Student: The target is alkylmercury lyase from Actinomycetes, and the site is a patch made mostly of loops.

Target sequence: MKVELLHIVGCPNTDVAEANARAALDALGFRAVPVELVTIRTEAEAVSTRFGGSPTILVDGVDLFPTAPVRSLACRVYATRNGFAGAPTQEQIEAALRGASR

Starting minibinder, 88 residues: SNRELRYLQMAFESVANYSDSQGGEISDEDMEEIIRVKLNDAGMYLDEDDLESLYSISRKALDGEITDEDELREKLMKIRDSYLEKNN

Predicted starting complex, target first:
Amino acid sequence: MKVELLHIVGCPNTDVAEANARAALDALGFRAVPVELVTIRTEAEAVSTRFGGSPTILVDGVDLFPTAPVRSLACRVYATRNGFAGAPTQEQIEAALRGASR
Amino acid sequence: SNRELRYLQMAFESVANYSDSQGGEISDEDMEEIIRVKLNDAGMYLDEDDLESLYSISRKALDGEITDEDELREKLMKIRDSYLEKNN
Repeated sequence: MKVELLHIVGCPNTDVAEANARAALDALGFRAVPVELVTIRTEAEAVSTRFGGSPTILVDGVDLFPTAPVRSLACRVYATRNGFAGAPTQEQIEAALRGASR
Repeated sequence: SNRELRYLQMAFESVANYSDSQGGEISDEDMEEIIRVKLNDAGMYLDEDDLESLYSISRKALDGEITDEDELREKLMKIRDSYLEKNN
């Protein structure tokens, strides 16, 4: 299992997204799986990675929270049970990881 | 000052991208919440007048009343200038 966190320079949500992904992986017993940070710097990189806006979490190259791909260095928002947020919650990542492993 | 303009642009882009993911429609309540969340995450705290201006500009852009990117940028720059004046 390969976990990548795609982000843009200056995204205020990168650190929170990384922390939440790390916590979710640990809670599910994936302590040896690193969260690999991948900086998206060009529109070509956004297109080739199927970037959904910063931050995006890929598991084995697939967006853990499927959305329409963007062609630009853009932000995204996540709908959570507590309202909109700039990053998915630990609980959302855990649930999505359980669904992906099936 | 380019940083602050970029944060306003990122807030609007987040709304537009979320709206697209939902079939191209978004309520004013959701649009406004997304804007507040994105600006709060950036540490950019607009007062009520500037927020209402940003909400109005964003709704017009989403509804196709502002289609010129230079016009949108100029309107966002006015909000950035107002913010910087109030926070200097």

How do they meet?

Tutor: All structures and binding effects here are predictions, so experiments might show something different. On binder helix 1, Arg6 and Asn17 hydrogen-bond to the target backbone at Leu73 and Cys75, respectively. Binder Met10 rests against target Ile8 and Cys75, and binder Tyr18 against target Val77 and Phe84.

On binder helix 2, Asp30, Glu33, Ile34 and Val37 gather around target Phe84, while binder Lys38 and Asp41 hydrogen-bond to target Asn13. Each binder variant is compared with the incumbent, the best design so far.

Student: What do Asp30Phe, Val37Met and Asp41Phe do to binding?

Tutor: They greatly weaken predicted binding. The original side chains touch target Phe84, Ala85 and Asn13, but the variant has no reliable placement. All three replacements are bulkier, and phenylalanine cannot keep the hydrogen bond to target Asn13, so crowding and lost polarity may both contribute.

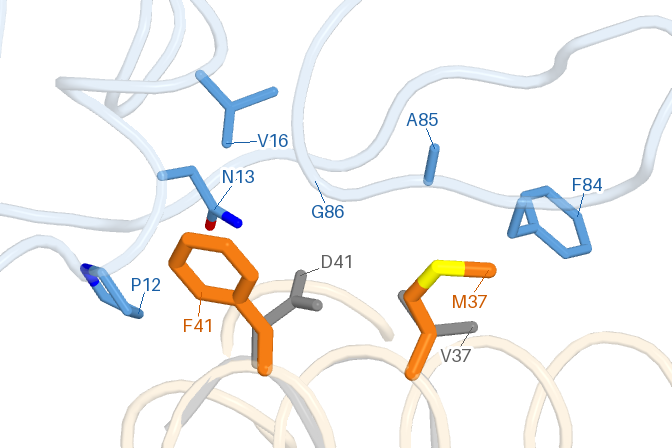
Asp41Phe and Val37Met are overlaid on the earlier pose near target Asn13 and Phe84, with old side chains gray, new ones orange and target residues blue. The close-ups each come from a single predicted structure, whose polar contacts are dashed; the text counts only contacts that most of the models share.

Student: Do Arg6Met, Asp30His and Lys38Asp do anything to binding at all?

Tutor: Yes, they are predicted to weaken it sharply. Methionine cannot reproduce arginine's bond to the target Leu73 backbone, and aspartate shortens and reverses the charge of the side chain reaching target Asn13 and Arg76. Without a trustworthy pose, these remain possible causes.

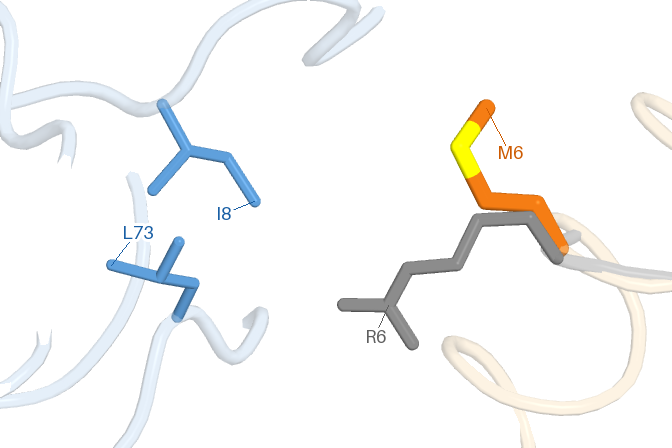
Arg6Met is overlaid on the earlier pose beside target Ile8 and Leu73.

Student: Is the variant with Arg6Met, Asp30Tyr and Ile34Met a gain, a loss or neutral?

Tutor: A large predicted loss. Binder Ile34 originally fits against target Val77 and Phe84. A flexible methionine there and a bulky tyrosine one turn away might disturb that fit, though the new contacts are uncertain.

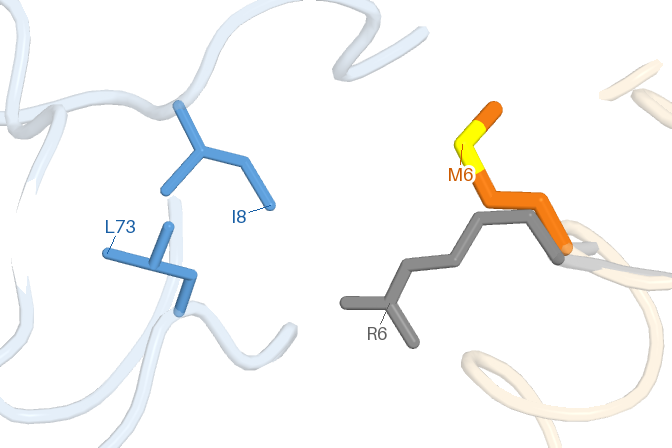
Arg6Met is superimposed on the earlier pose near target Ile8 and Leu73.

Student: Following Ser14Asn, Asp30Ile and Glu33Asn, how does the binder compare with the incumbent?

Tutor: It is expected to bind far worse. Binder Asp30 and Glu33 both touch target Phe84, and the glutamate also bonds to its backbone. Asparagine may be too short to do that, but no dependable pose emerges to check.

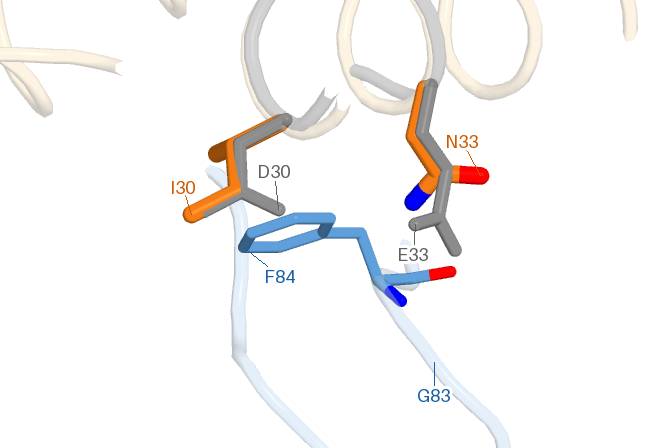
Glu33Asn and Asp30Ile are overlaid on the earlier pose by target Gly83 and Phe84.

Student: What happens to binding with Met10Ile, Ile34Glu and Lys38Trp?

Tutor: Modelled binding falls steeply, and the placement becomes uncertain. Glutamate brings charge to where isoleucine meets the nonpolar target Val77 and Phe84, while tryptophan puts a large ring in place of a slender hydrogen bond donor. Either could be costly.

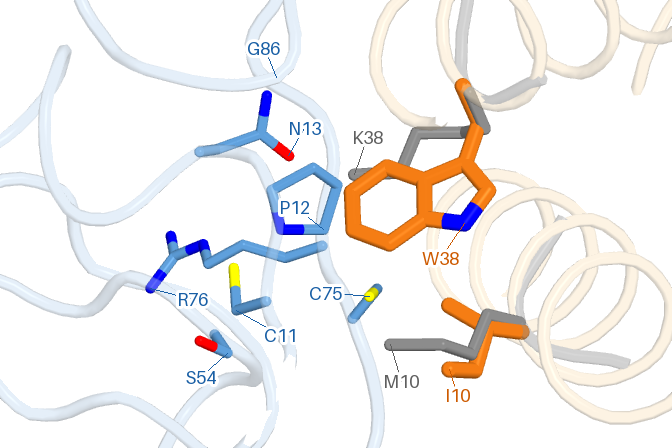
Lys38Trp and Met10Ile are overlaid on the earlier pose near target Asn13, Cys75 and Arg76.

Student: Do Asn17Leu, Ser21Gln and Ile34Trp affect binding at all?

Tutor: Yes, predicted binding is much weaker. Leucine cannot supply asparagine's bond to the target Cys75 backbone, and tryptophan may be too large beside target Val77 and Phe84. The new arrangement is unresolved.

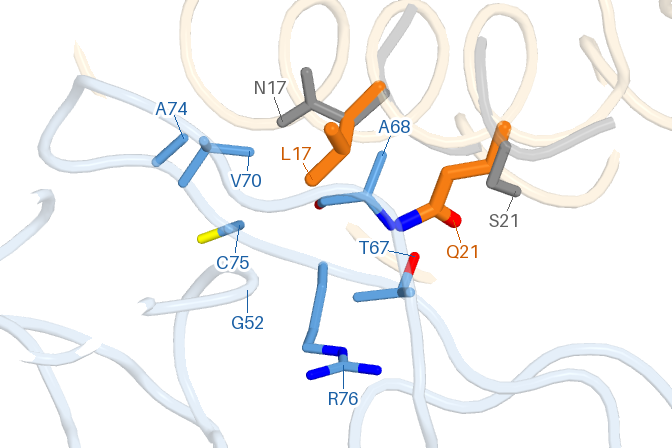
Asn17Leu and Ser21Gln are overlaid on the earlier pose near target Thr67, Val70 and Cys75.

Student: How would you label Gln9Glu, Lys38Met and Ser53Asp: gain, loss or neutral?

Tutor: A predicted gain, and this becomes the incumbent. Binder position 38 gives up its bonds to target Asn13 and Arg76 and its contact with target Cys75, settling instead against target Val77. The bond to the target Cys75 backbone passes from binder Asn17 to Ser14.

Methionine plausibly suits the nonpolar valine and avoids the cost of burying a charge. Binder positions 9 and 53 make no lasting target contact, but they change too, so methionine cannot take sole credit.

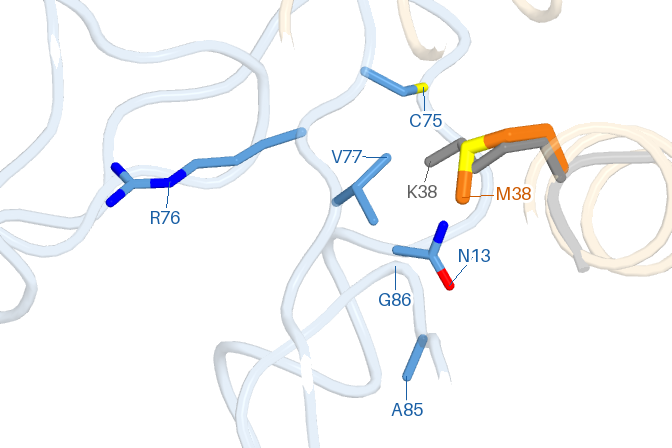
Lys38Met is shown with target Asn13, Cys75, Arg76 and Val77.

Student: After Gln22Asn, Met38Glu and Asp41Ser, how does binding compare?

Tutor: It is predicted to be far worse. Binder Glu38 and Ser41 both bond to target Asn13, and binder Ser21 gains a bond to target Thr67, but binder Ser14 loses its bond to target Cys75. That loss, or a carboxylate against target Val77, may outweigh the new polar contacts.

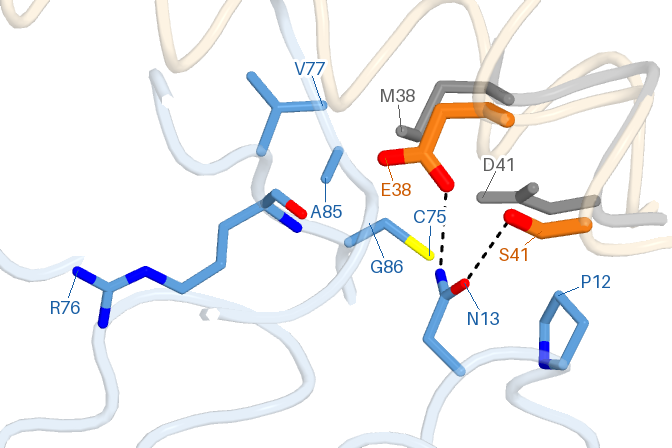
Met38Glu and Asp41Ser appear beside target Pro12, Asn13 and Val77.

Student: What do Phe12Tyr, Ala42Gln and Met77Glu do to binding?

Tutor: They strengthen predicted binding, and all three are carried forward. Binder Ala42 only grazes target Pro12, whereas the longer glutamine lies against it. Binder Asp41 stops packing against target Asn13 but keeps its hydrogen bond. The added reach may help, although the mutations at 12 and 77, which lack steady target contacts, could act through the binder's fold.

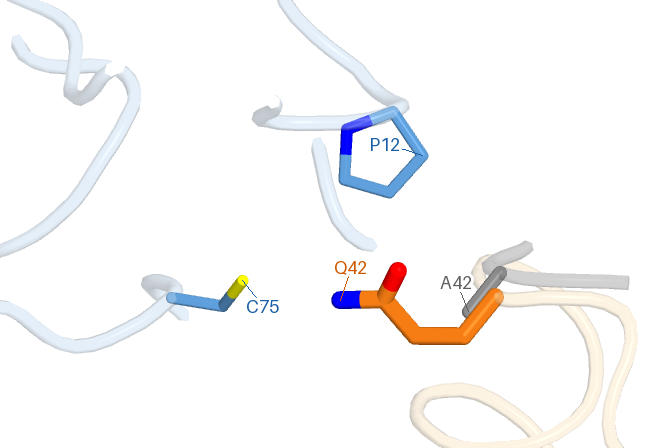
Ala42Gln is shown with target Pro12 and Cys75.

Student: Do Asn17Val, Tyr18Glu and Asp41Glu change binding at all?

Tutor: Yes, computed binding drops severely, with no credible pose. In the incumbent, binder Asn17 touches target Val70, and binder Tyr18 covers target Val77 and Phe84. Trading that ring for a charge probably suits the patch poorly, and the longer acid at 41 might misalign with target Asn13.

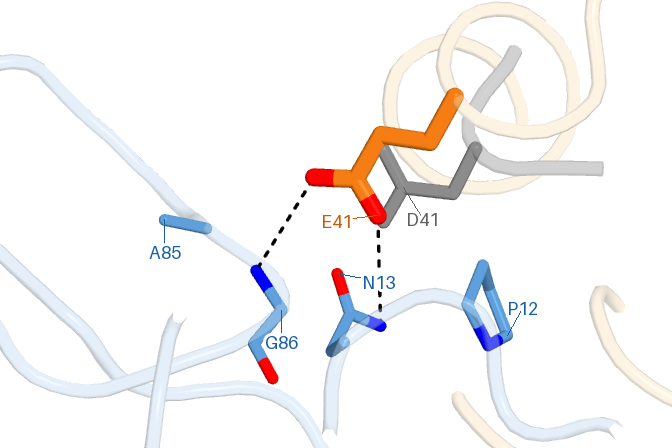
Asp41Glu is shown near target Pro12 and Asn13.

Student: Gain, loss or neutral for Ser14Gln, Tyr18Leu and Asp41Phe?

Tutor: A large loss in the predictions. Binder Gln14 bonds to the target backbone at Val77 instead of Cys75, and binder Phe41 touches target Asn13, Cys75, Ala85 and Gly86 without aspartate's hydrogen bond. The pose shifts, and binder Glu33 loses its bond to target Phe84. The new packing apparently fails to compensate.

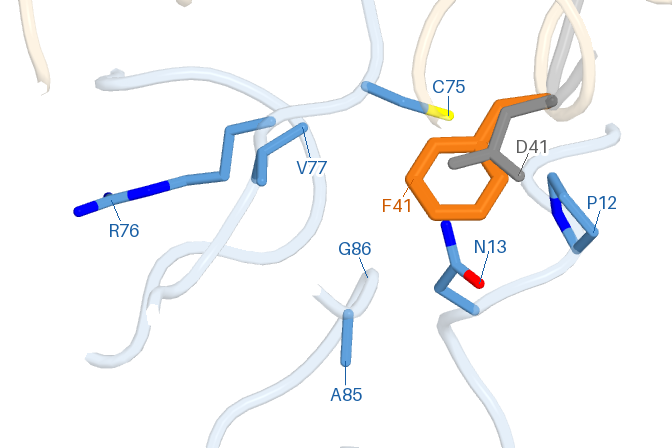
Asp41Phe appears near target Asn13, Cys75 and Ala85, with the old binder laid onto the new pose.

Student: With Asp30His, Ile34Thr and Asp41Lys, how does the binder compare with the incumbent?

Tutor: It is expected to bind much worse. Threonine offers target Val77 and Phe84 less nonpolar surface, and lysine reverses the charge beside target Pro12 and Asn13. These are inferences from the old contacts, since the variant cannot be placed reliably.

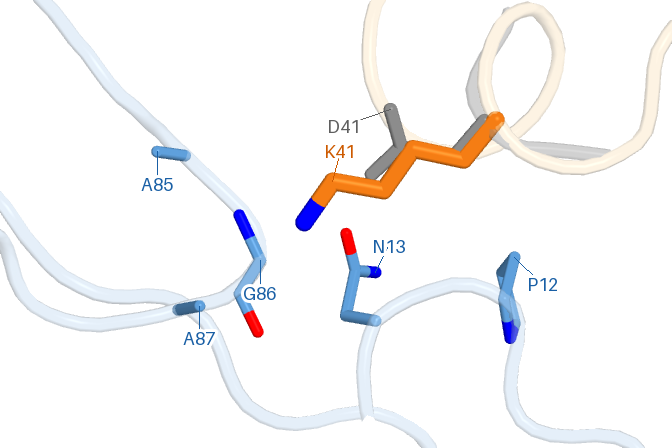
Asp41Lys is overlaid on the earlier pose near target Pro12 and Asn13.

Student: What is the effect of Glu13Ile, Ser14Ala and Glu33Gly?

Tutor: Predicted binding weakens greatly. Binder position 13 stays at the fringe, but alanine loses the bond to the target Cys75 backbone, and glycine loses both the bond and the close packing at target Phe84. This suggests the backbone bonds matter, though glycine may also loosen the helix.

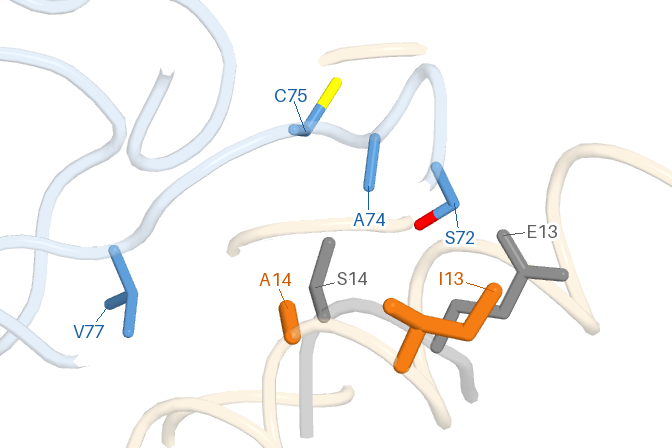
Ser14Ala and Glu13Ile appear with target Ser72, Ala74, Cys75 and Val77.

Student: Do Met10Glu, Ser14Asn and Asp41Ile make any difference?

Tutor: Yes, they weaken modelled binding. Binder Glu10 reaches target Ala74, and binder Asn14 bonds to the target backbone at both Cys75 and Val77. However, isoleucine cannot bond to target Asn13, and binder Asn17, Tyr18 and Gln42 lose contact with target Val70, Val77 and Pro12, respectively. The local gains seem to come at their neighbours' expense.

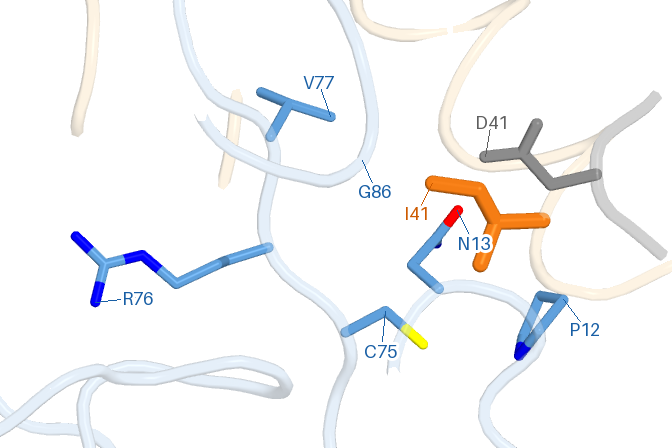
Asp41Ile is shown beside target Pro12, Asn13 and Cys75.

Student: Which label fits Met10Leu, Asn17Val and Ile34Leu: gain, loss or neutral?

Tutor: Loss, predicted to be large. Binder Leu34 still meets target Val77 and Phe84, but binder Val17 leaves target Val70 and the pose shifts. Binder Ser14 loses its backbone bond, and binder Tyr18 slips off target Val77. Even modest changes of shape may move the whole interface.

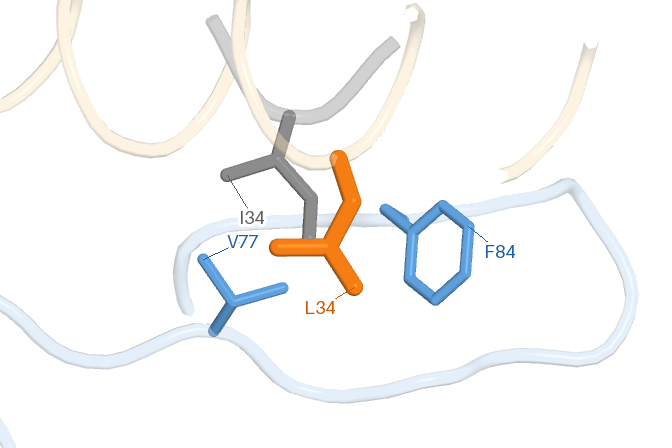
Ile34Leu is shown with target Val77 and Phe84.

Student: Following Ser14Ile, Asp30Phe and Ile34Ser, how does binding compare?

Tutor: It is computed to be far worse. The binder takes a different pose, with its positions 30 and 34 leaving target Phe84 for the area around target Ala74 and Cys75. Binder Ile14 touches target Val77 but lacks serine's hydroxyl. These contacts appear to be poor substitutes for the original fit.

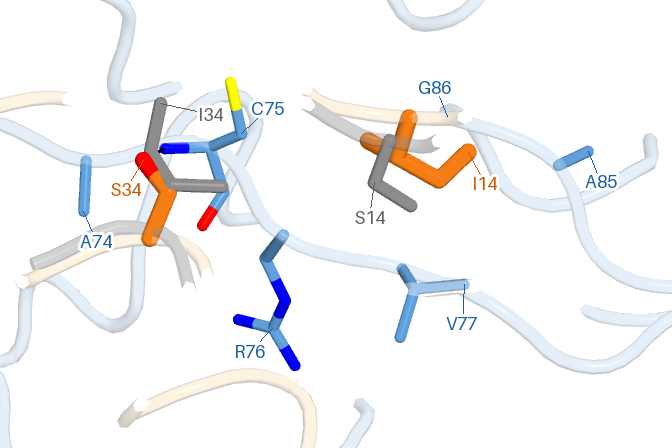
Ser14Ile and Ile34Ser appear near target Ala74, Cys75 and Val77, with the old binder laid onto the new pose.

Student: What do Tyr18Phe, Glu33Leu and Val37Trp do to binding?

Tutor: They weaken it markedly in the predictions, leaving the pose in doubt. All three positions border target Phe84. Leucine cannot keep glutamate's bond to its backbone, and tryptophan may overfill valine's place by target Ala85.

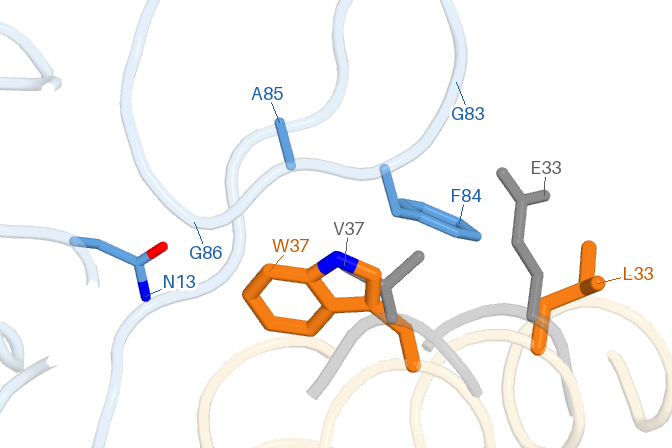
Val37Trp and Glu33Leu are overlaid on the earlier pose near target Phe84 and Ala85.

Student: Do Ser1Gly, Leu72Phe and Lys78Glu do anything to binding?

Tutor: Not really; predicted binding is about the same, and the incumbent stays. Binder position 1 lies in a loop and the other two in helix 4, with no persistent target contact before or after.

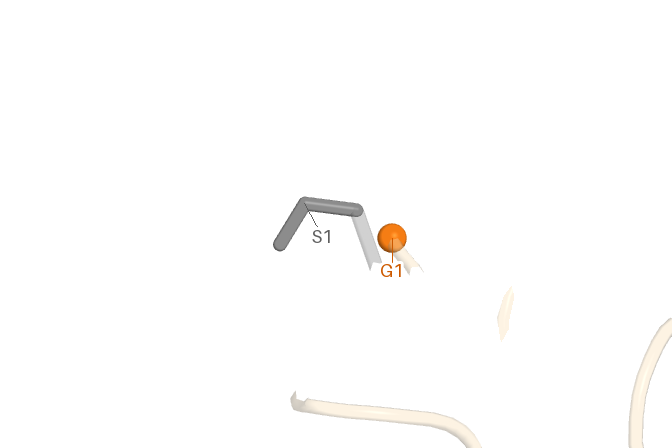
Ser1Gly is shown with no target residue close enough to draw.

Student: Are Ser21Thr, Asp30Trp and Asp41Lys a gain, a loss or neutral?

Tutor: A heavy predicted loss. Binder Ser21 only brushes target Thr67, whereas the aspartates engage target Phe84, Pro12 and Asn13. Added bulk and reversed charge could disrupt those contacts, but there is no firm pose to confirm it.

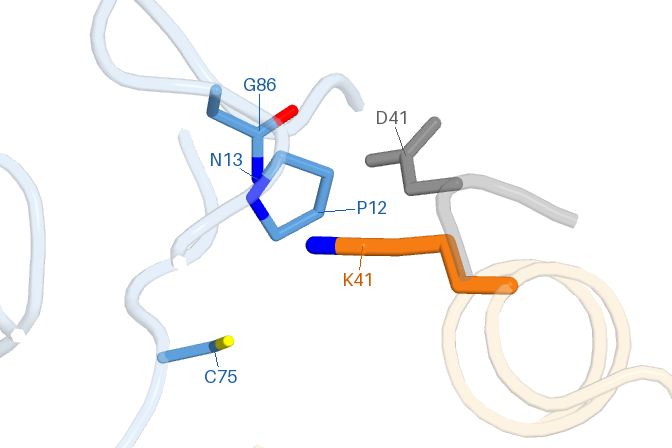
Asp41Lys is superimposed on the earlier pose by target Pro12, Asn13 and Cys75.

Student: Which design comes out best overall?

Tutor: The one carrying Gln9Glu, Phe12Tyr, Lys38Met, Ala42Gln, Ser53Asp and Met77Glu. It is predicted to bind far better than the start, with a confidently modelled interface.

Final sequence: SNRELRYLEMAYESVANYSDSQGGEISDEDMEEIIRVMLNDQGMYLDEDDLEDLYSISRKALDGEITDEDELREKLEKIRDSYLEKNN

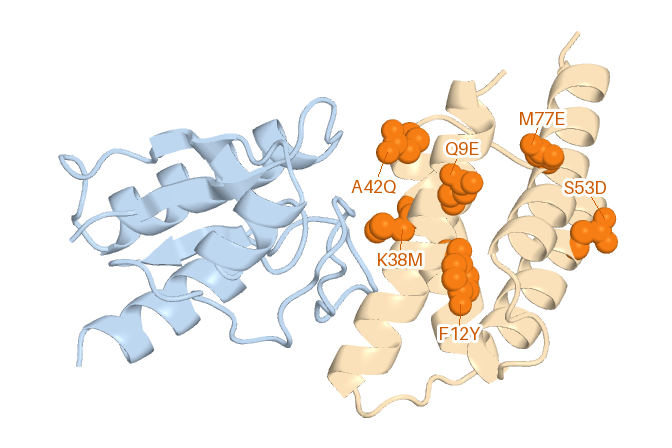
The whole final complex shows the target in pale blue and the binder in pale orange, with side chains that differ from the start as orange spheres.

Student: So what does this target want from a binder?

Tutor: The predictions favor a snug, largely nonpolar cover over target Val77 and Phe84, supplied by the binder's aromatic Tyr18, branched Ile34 and Val37, and flexible Met38. Around it they favor polar side chains of suitable reach: binder Ser14 and Glu33 bonding to the target backbone at Cys75 and Phe84, and binder Asp41 bonding to target Asn13. Binder Asn17, Asp30 and Gln42 complete the rim against target Val70, Phe84 and Pro12, respectively.

Because the mutations come in groups, each preference is an inference. With that caution, the predictions favor avoiding acids at binder positions 18, 34 and 38, large rings at 30, 34, 37 and 41, and swaps that give up the surrounding hydrogen bonds for extra hydrophobic contact.